Stepwise Substitutions in a Nanobody Against an Enterobacterial HTH Domain-Containing Protein

Target, HTH domain-containing protein from Enterobacteriaceae: MAPSSRSRSAERLVDIIIALHRDGNVTRSDLMQKFGITERTVYRDLQALSPIIEHDGKGQYQLLPAYQQNRCTHCPEVNGEAAQE

Starting nanobody, numbered sequentially from its first residue: QVQLVESGGGPVEAGGSLRLSCAASGRTRSIFSMAWFRQAPGKEREFLSVLNWLDGSTSIADSVKGRFTMSRDPAKITVYLQMNGLKPEDTAVYYCAASRGFAYDESEFRKNIDDWGQGTQVTVSS

Computed backbone of the complex, before any changes:
Amino acid sequence: MAPSSRSRSAERLVDIIIALHRDGNVTRSDLMQKFGITERTVYRDLQALSPIIEHDGKGQYQLLPAYQQNRCTHCPEVNGEAAQE
Amino acid sequence: QVQLVESGGGPVEAGGSLRLSCAASGRTRSIFSMAWFRQAPGKEREFLSVLNWLDGSTSIADSVKGRFTMSRDPAKITVYLQMNGLKPEDTAVYYCAASRGFAYDESEFRKNIDDWGQGTQVTVSS
Repeated sequence: MAPSSRSRSAERLVDIIIALHRDGNVTRSDLMQKFGITERTVYRDLQALSPIIEHDGKGQYQLLPAYQQNRCTHCPEVNGEAAQE
Repeated sequence: QVQLVESGGGPVEAGGSLRLSCAASGRTRSIFSMAWFRQAPGKEREFLSVLNWLDGSTSIADSVKGRFTMSRDPAKITVYLQMNGLKPEDTAVYYCAASRGFAYDESEFRKNIDDWGQGTQVTVSS
């Protein structure tokens, strides 16, 4: 059975969230190029993520500060390195 | 908490032009769309235009298409409404509104309006 558009969208949203954690922020063009998707699809993705992201007014998007904190409260402080997430 | 402040209103003669501004302050990084509405005495607030911060695209209500244009300053969370060919029926309080959701049109914007400005009076004399 071919994946539904909802299933493919969910997988892409997860990958975007991972990129936000790994890279700190993303741009509209980064998402279009990375995932081979149209501008309107990027709009849908960012709209789905709007409760947890913010923007700089210049086309960059990042997680809200509440979601940028170290999520492992029991991990050693060395897990705070941005490049490892 | 976002504060929206409209400015640029005032009296204007029929056929004239005004440019309204709406400057956002506070937690502005969560504003993903902004819109202009107006409210004439005894009427409900009428949608005029929405701007989507994703691509800067705008949608203009048919009643003012060709006369009103919405734009933005991407260096700060500020939108403008350029009003040309003003008529007495354009007399109203003009409001800015903001949303945490992206919106391309009125129906998308109305679903998630988070903040309203206090309004600026535009009065068009004949």

Structures and binding changes alike were computed with a prediction model; nothing was measured in the lab.

Trial 1. Two swaps were made together in the binder's CDR3 loop, Gly101Arg and Tyr104Arg. The model could not place the starting nanobody reliably, so what Gly101 and Tyr104 touched beforehand cannot be stated. The affinity conferred by the pair was predicted to exceed that of the starting design, and the double variant became the baseline. In its modelled complex, binder Arg101 lay against target Gln47 and binder Arg104 against target Tyr43, both on a helix. Two long, charged side chains probably offered more to this polar surface, but the trial cannot divide the credit between them.

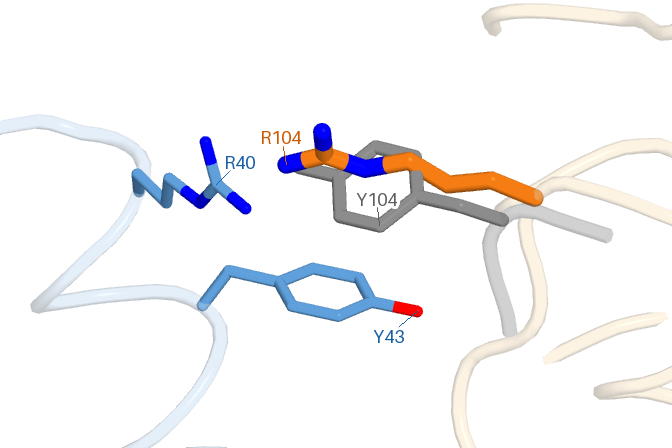
Close-up of Tyr104Arg on the binder, with the old side chain in gray, the new one in orange, and target residues Arg40 and Tyr43 in blue. These views use one predicted model apiece and draw its polar contacts as dashes; only those that persist from model to model count as bonds in the text.

Trial 2. The next swap was Glu108Met, also in CDR3. In the baseline, binder Glu108 formed a hydrogen bond to target Tyr43. Glu108Met was likely a setback, according to the prediction, and the baseline stayed as it was. No dependable placement of the variant was obtained, so any new contacts of Met108 are unknown. A plausible reason is that methionine lacks the negative charge of the glutamate it replaced.

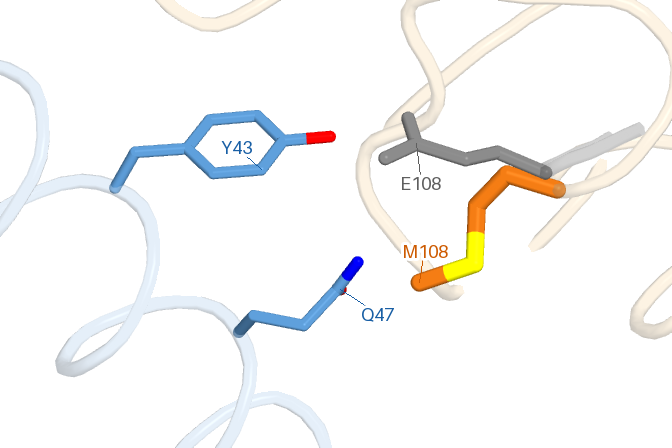
Close-up of Glu108Met, with the variant laid onto the earlier design's pose, beside target residues Tyr43 and Gln47.

Trial 3. Phe32His altered the binder's CDR1 loop. Phe32 had rested against target Ser50, Ile53, Glu54 and His55. For variant Phe32His on the binder, predicted affinity was roughly matched to the baseline, which was therefore kept. His32 still met Ser50 and Ile53, and its side chain gained a hydrogen bond to the backbone of Ile53. Its contacts with Glu54 and His55 were gone, as was a backbone hydrogen bond from binder Leu54 to target Arg28. The new polar contact may have offset what was lost.

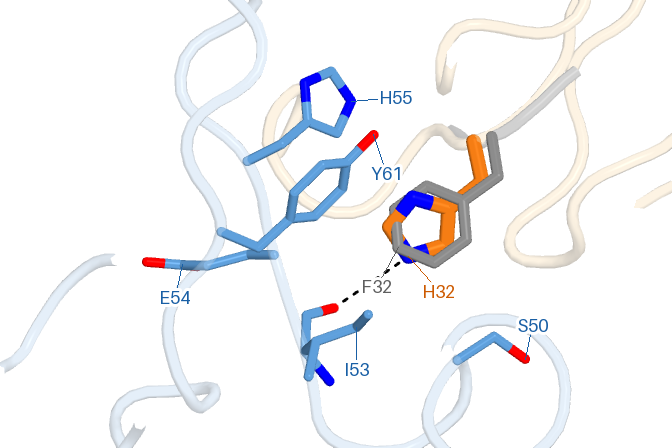
Close-up of Phe32His on the binder, with target residues Ser50, Ile53, Glu54, His55 and Tyr61.

Trial 4. Asn52Val changed a residue in the binder's CDR2 loop. Asn52 had made only marginal contact with target Tyr43. By the model's reckoning, the Asn52Val variant was a much weaker binder than the baseline, and it was not carried forward. The model gave no trustworthy position for Val52 at the interface. Valine cannot offer the polar amide of asparagine, which may have contributed, but the slight contact seen beforehand does not explain so large a drop.

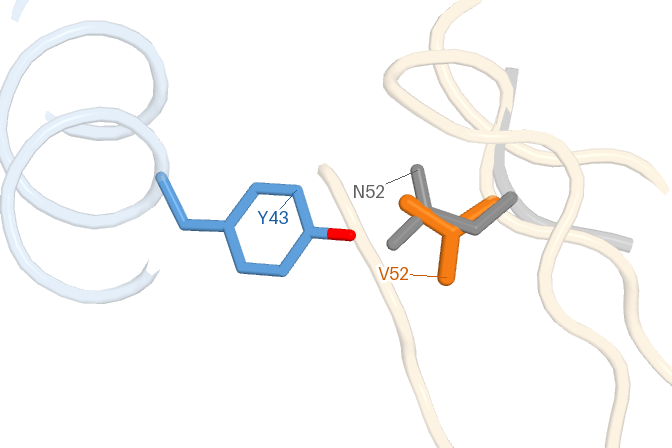
Close-up of Asn52Val on the binder, with target residue Tyr43.

Trial 5. Glu108Pro returned to the CDR3 glutamate whose hydrogen bond reached target Tyr43. Binding after Glu108Pro was predicted to be weaker, and the baseline was retained. The complex could not be modelled with confidence, leaving the surroundings of Pro108 undefined. Proline, like methionine at this position, carries no negative charge, and that shared loss is a reasonable explanation for both results.

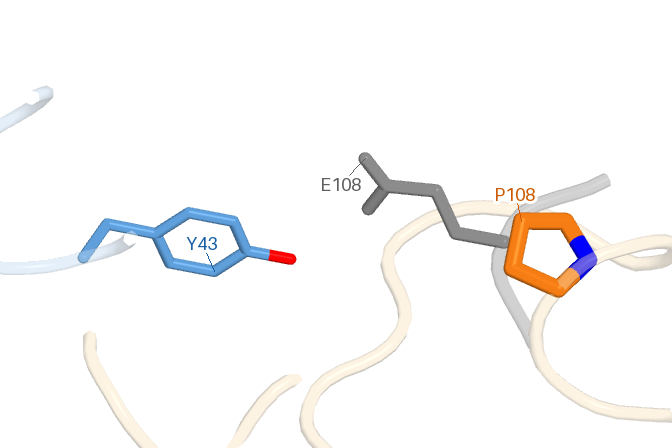
Close-up of Glu108Pro on the binder, with target residue Tyr43.

Trial 6. Phe32Trp placed a larger aromatic residue in CDR1, where Phe32 covered target Ser50, Ile53, Glu54 and His55. Substitution set Phe32Trp; predicted standing against the baseline: underperforms it by a wide margin. The baseline was unchanged. The variant's binding arrangement was left unsettled, so no contacts can be assigned to Trp32. Tryptophan's extra bulk may be hard to accommodate here, which would fit with the smaller histidine having been tolerated.

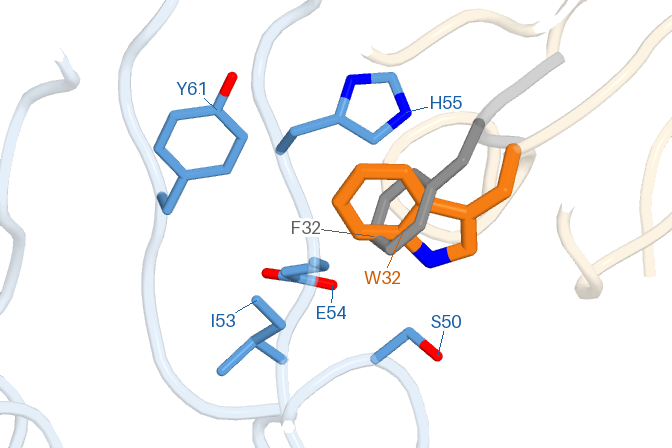
Close-up of Phe32Trp on the binder, with target residues Ser50, Ile53, Glu54, His55 and Tyr61.

Trial 7. Arg100Lys and Arg104Phe were introduced together in CDR3. The side chain of binder Arg100 had formed a hydrogen bond to the backbone of target Ser50, while binder Arg104 had lain against target Tyr43. The affinity conferred by this pair was predicted to trail that of the baseline, which remained in place. Neither new residue could be located reliably. Lysine keeps the positive charge and phenylalanine does not, but the combined test cannot show which swap did the harm.

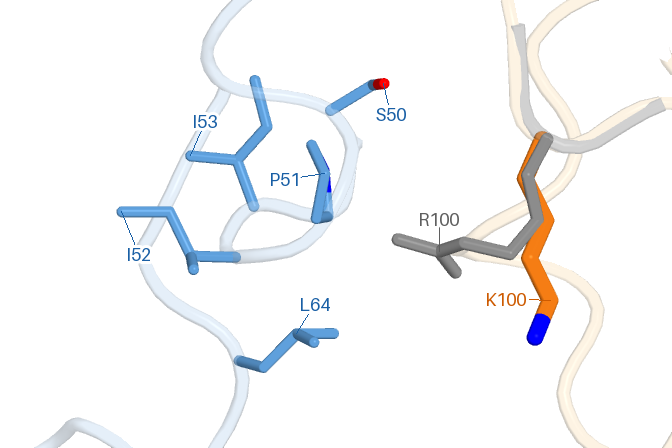
Close-up of Arg100Lys on the binder, with target residues Ser50, Pro51, Ile52, Ile53 and Leu64.

Trial 8. Arg100Trp tested position 100 alone, again replacing the arginine whose side chain bonded to the backbone of target Ser50. Arg100Trp was likely a severe setback, by the model's estimate, and the baseline was kept. The predicted complex was too uncertain to assign contacts to Trp100. The swap exchanged a charged, strongly polar side chain for a bulky and mostly nonpolar one, a poor match for the lost hydrogen bond.

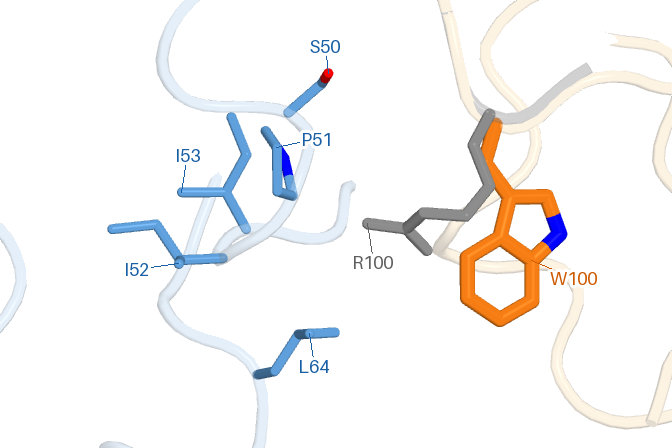
Close-up of Arg100Trp on the binder, with target residues Ser50, Pro51, Ile52, Ile53 and Leu64.

Trial 9. Arg101Lys exchanged one positively charged CDR3 residue for another. Arg101 had lain against target Gln47. For variant Arg101Lys on the binder, predicted affinity was about matched to the baseline, and the arginine was retained. Lys101 occupied the same ground, still against Gln47. Both side chains are long, flexible and positively charged, which probably explains why the exchange made little difference.

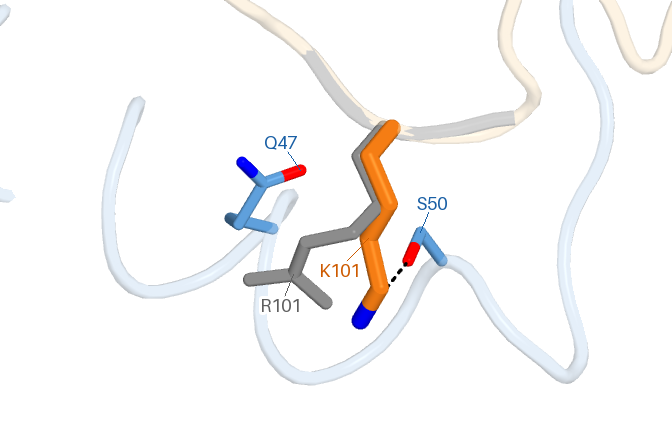
Close-up of Arg101Lys on the binder, with target residues Gln47 and Ser50.

Trial 10. Ile31Thr put a smaller, polar residue into CDR1. The backbone of binder Ile31 had formed a hydrogen bond to target His55. By the model's reckoning, the Ile31Thr variant was a stronger binder than the baseline, and it became the new baseline. Thr31 kept the same backbone hydrogen bond. Elsewhere, binder Asp55 gained a salt bridge with target Arg28, while the backbone hydrogen bond from binder Leu54 to Arg28 disappeared. The new salt bridge may have helped, but the contacts of residue 31 itself do not account for the gain.

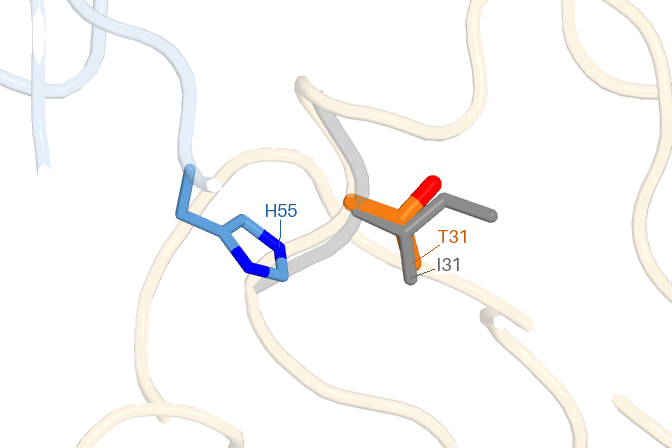
Close-up of Ile31Thr on the binder, with target residue His55.

Trial 11. Arg29Asn in CDR1 was combined with Phe102Tyr in CDR3. Binder Arg29 had touched target Glu54, His55 and Asp56, forming a salt bridge with Glu54 and a backbone-to-backbone hydrogen bond with His55. Binder Phe102 had sat among target Tyr43, Leu46, Gln47 and Tyr61, with backbone hydrogen bonds to Tyr43 and Gln47. Binding after the two swaps was predicted to be much weaker, and the baseline stood. Neither replacement had a reliable position. Asparagine is uncharged and cannot restore the salt bridge, but the share of the loss due to Phe102Tyr is unknown.

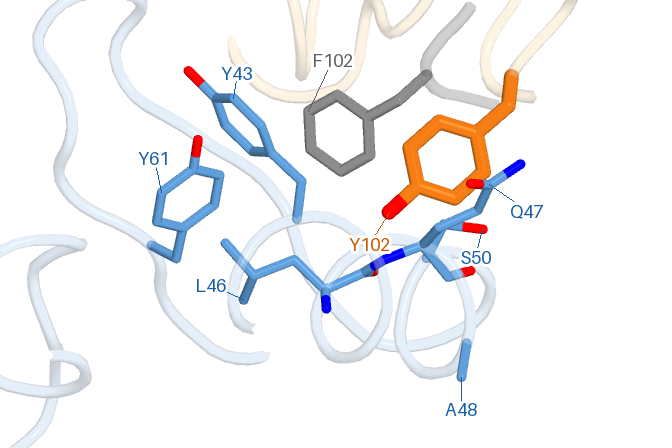
Close-up of Phe102Tyr on the binder, with target residues Tyr43, Leu46, Gln47, Ala48, Ser50 and Tyr61.

Trial 12. Arg104Phe was now tested by itself, replacing the CDR3 arginine that lay against target Tyr43. Substitution set Arg104Phe; predicted standing against the baseline: underperforms it. The arginine was kept. Phe104 still met Tyr43, but other binder residues lost contacts: Leu54 with target Tyr61, Asp55 its salt bridge with target Arg28, and Glu108 its hydrogen bond to Tyr43. Phenylalanine supplies an aromatic face but no polar group, which may be what this spot missed.

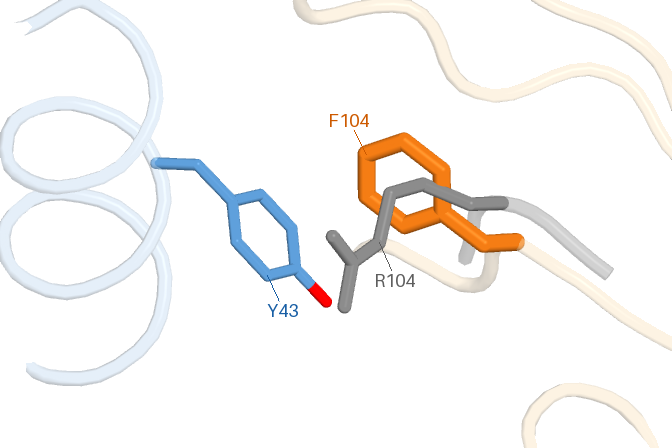
Close-up of Arg104Phe on the binder, with target residue Tyr43.

Trial 13. Phe102Trp enlarged the CDR3 aromatic residue that sat among target Tyr43, Leu46, Gln47 and Tyr61 and whose backbone bonded to Tyr43 and Gln47. The affinity conferred by Phe102Trp was predicted to trail far behind that of the baseline, so phenylalanine was retained. The model reached no firm arrangement for the variant. Since tryptophan is also aromatic but larger, its size is the likelier difficulty.

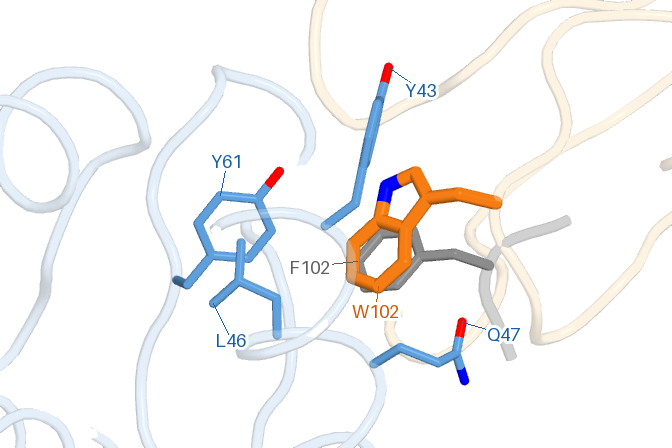
Close-up of Phe102Trp on the binder, with target residues Tyr43, Leu46, Gln47 and Tyr61.

Trial 14. Arg29Asn reappeared, this time with Glu108Trp. Binder Arg29 held its salt bridge with target Glu54 and its contacts with His55 and Asp56; binder Glu108 held its hydrogen bond to target Tyr43. The pair was likely a severe setback, by prediction, and was not adopted. Contacts for Asn29 and Trp108 could not be determined. Both swaps removed a charge, but their effects cannot be separated here.

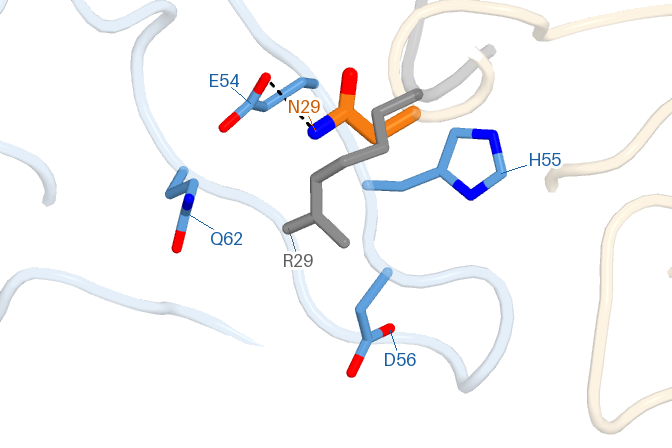
Close-up of Arg29Asn on the binder, with target residues Glu54, His55, Asp56 and Gln62.

Trial 15. Glu108Gln made a conservative change to the CDR3 residue bonded to target Tyr43, keeping nearly the same size but removing the charge. For variant Glu108Gln on the binder, predicted affinity was greatly decreased relative to the baseline, which was left unchanged. Gln108 could not be placed with confidence. Because glutamine can still form hydrogen bonds, the result hints that the negative charge itself matters, although the contacts do not explain the size of the drop.

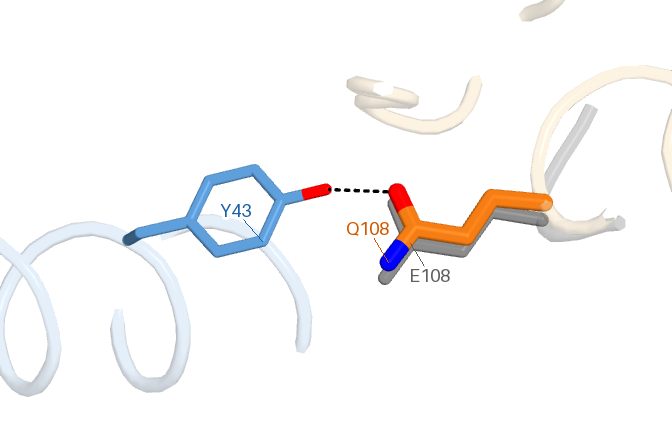
Close-up of Glu108Gln on the binder, with target residue Tyr43.

Trial 16. Arg104Tyr brought tyrosine back to position 104, where the arginine lay against target Tyr43. By the model's reckoning, the Arg104Tyr variant was about as good a binder as the baseline, and the arginine was kept. Tyr104 also lay against Tyr43, though the backbone hydrogen bond from binder Phe102 to Tyr43 was lost. Unlike phenylalanine, tyrosine has a polar hydroxyl, which may be why it was tolerated better.

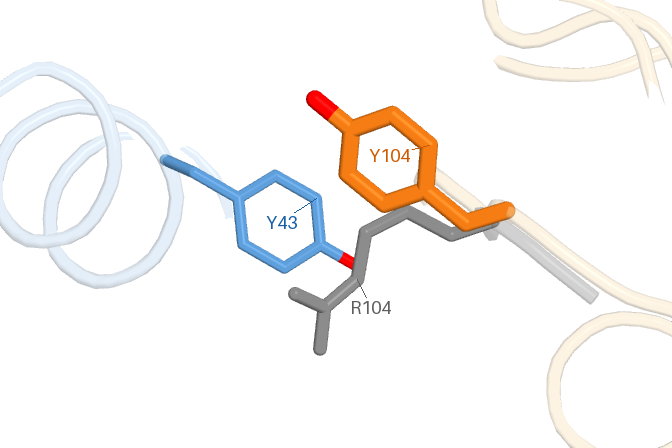
Close-up of Arg104Tyr on the binder, with target residue Tyr43.

Trial 17. Leu54Phe changed CDR2, where Leu54 had touched target Arg28, Tyr43 and Tyr61. Binding after Leu54Phe was predicted to be far stronger, and the variant became the baseline. Phe54 reached target Arg28, Glu39, Val42, Tyr43 and Leu46, and its backbone formed a hydrogen bond to Arg28. Binder Asn52 gained a hydrogen bond to Tyr43. Binder Asp55 lost its salt bridge with Arg28 but no longer sat near the like-charged Glu39, and the backbone bond from binder Phe102 to Tyr43 was again absent. The larger aromatic side chain probably covered more of the helical surface.

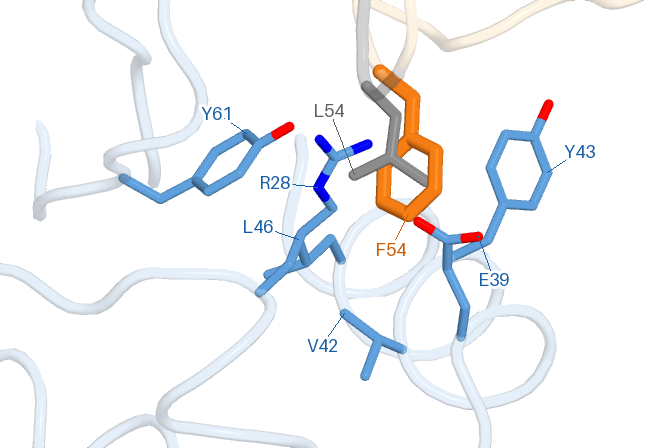
Close-up of Leu54Phe on the binder, with target residues Arg28, Glu39, Val42, Tyr43, Leu46 and Tyr61.

The best design overall was this last baseline, which carries Ile31Thr, Leu54Phe, Gly101Arg and Tyr104Arg and was predicted to bind far better than the start: QVQLVESGGGPVEAGGSLRLSCAASGRTRSTFSMAWFRQAPGKEREFLSVLNWFDGSTSIADSVKGRFTMSRDPAKITVYLQMNGLKPEDTAVYYCAASRRFARDESEFRKNIDDWGQGTQVTVSS

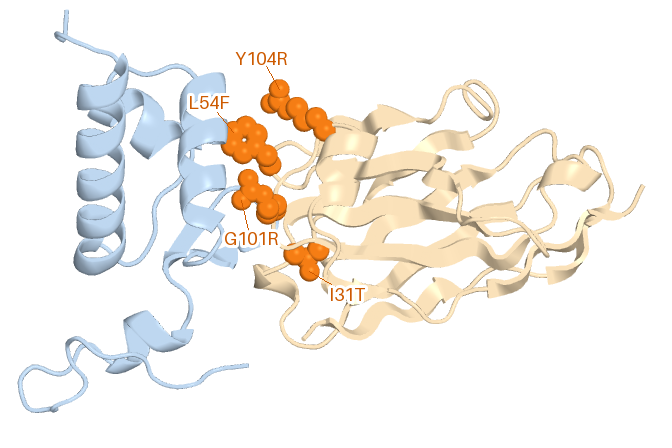
The whole final complex, with the target in pale blue, the binder in pale orange, and the side chains that differ from the start as orange spheres.

For this target, the predictions favor a binder that covers the helical patch around Tyr43, Leu46 and Gln47 while also gripping the strand residues Glu54 and His55. Position 54 of the binder calls for a large aromatic side chain: phenylalanine gave a large predicted gain over leucine. Position 102 also favors phenylalanine, and tryptophan there was strongly disfavored. Position 32 accepted phenylalanine or histidine, but not the bulkier tryptophan. Aromatic residues are useful on this surface, then, but their size has to suit each spot.

Polar and charged positions need similar care. Glutamate is preferred at 108, where methionine, proline and even glutamine were all predicted to weaken binding. Position 104 did about equally well with arginine or tyrosine and worse with phenylalanine, while position 101 took arginine or lysine. Arginine is favored over tryptophan at 100; lysine there was tried only alongside another swap, so its own effect remains open. Asparagine is favored over valine at 52, and threonine over isoleucine at 31, although the contacts explain neither result fully.

Arg29 is best kept for its salt bridge with target Glu54, with the reservation that its replacement was only ever tested in combination. What the predictions advise against is adding bulk at 32, 100 or 102, or removing the charge at 108.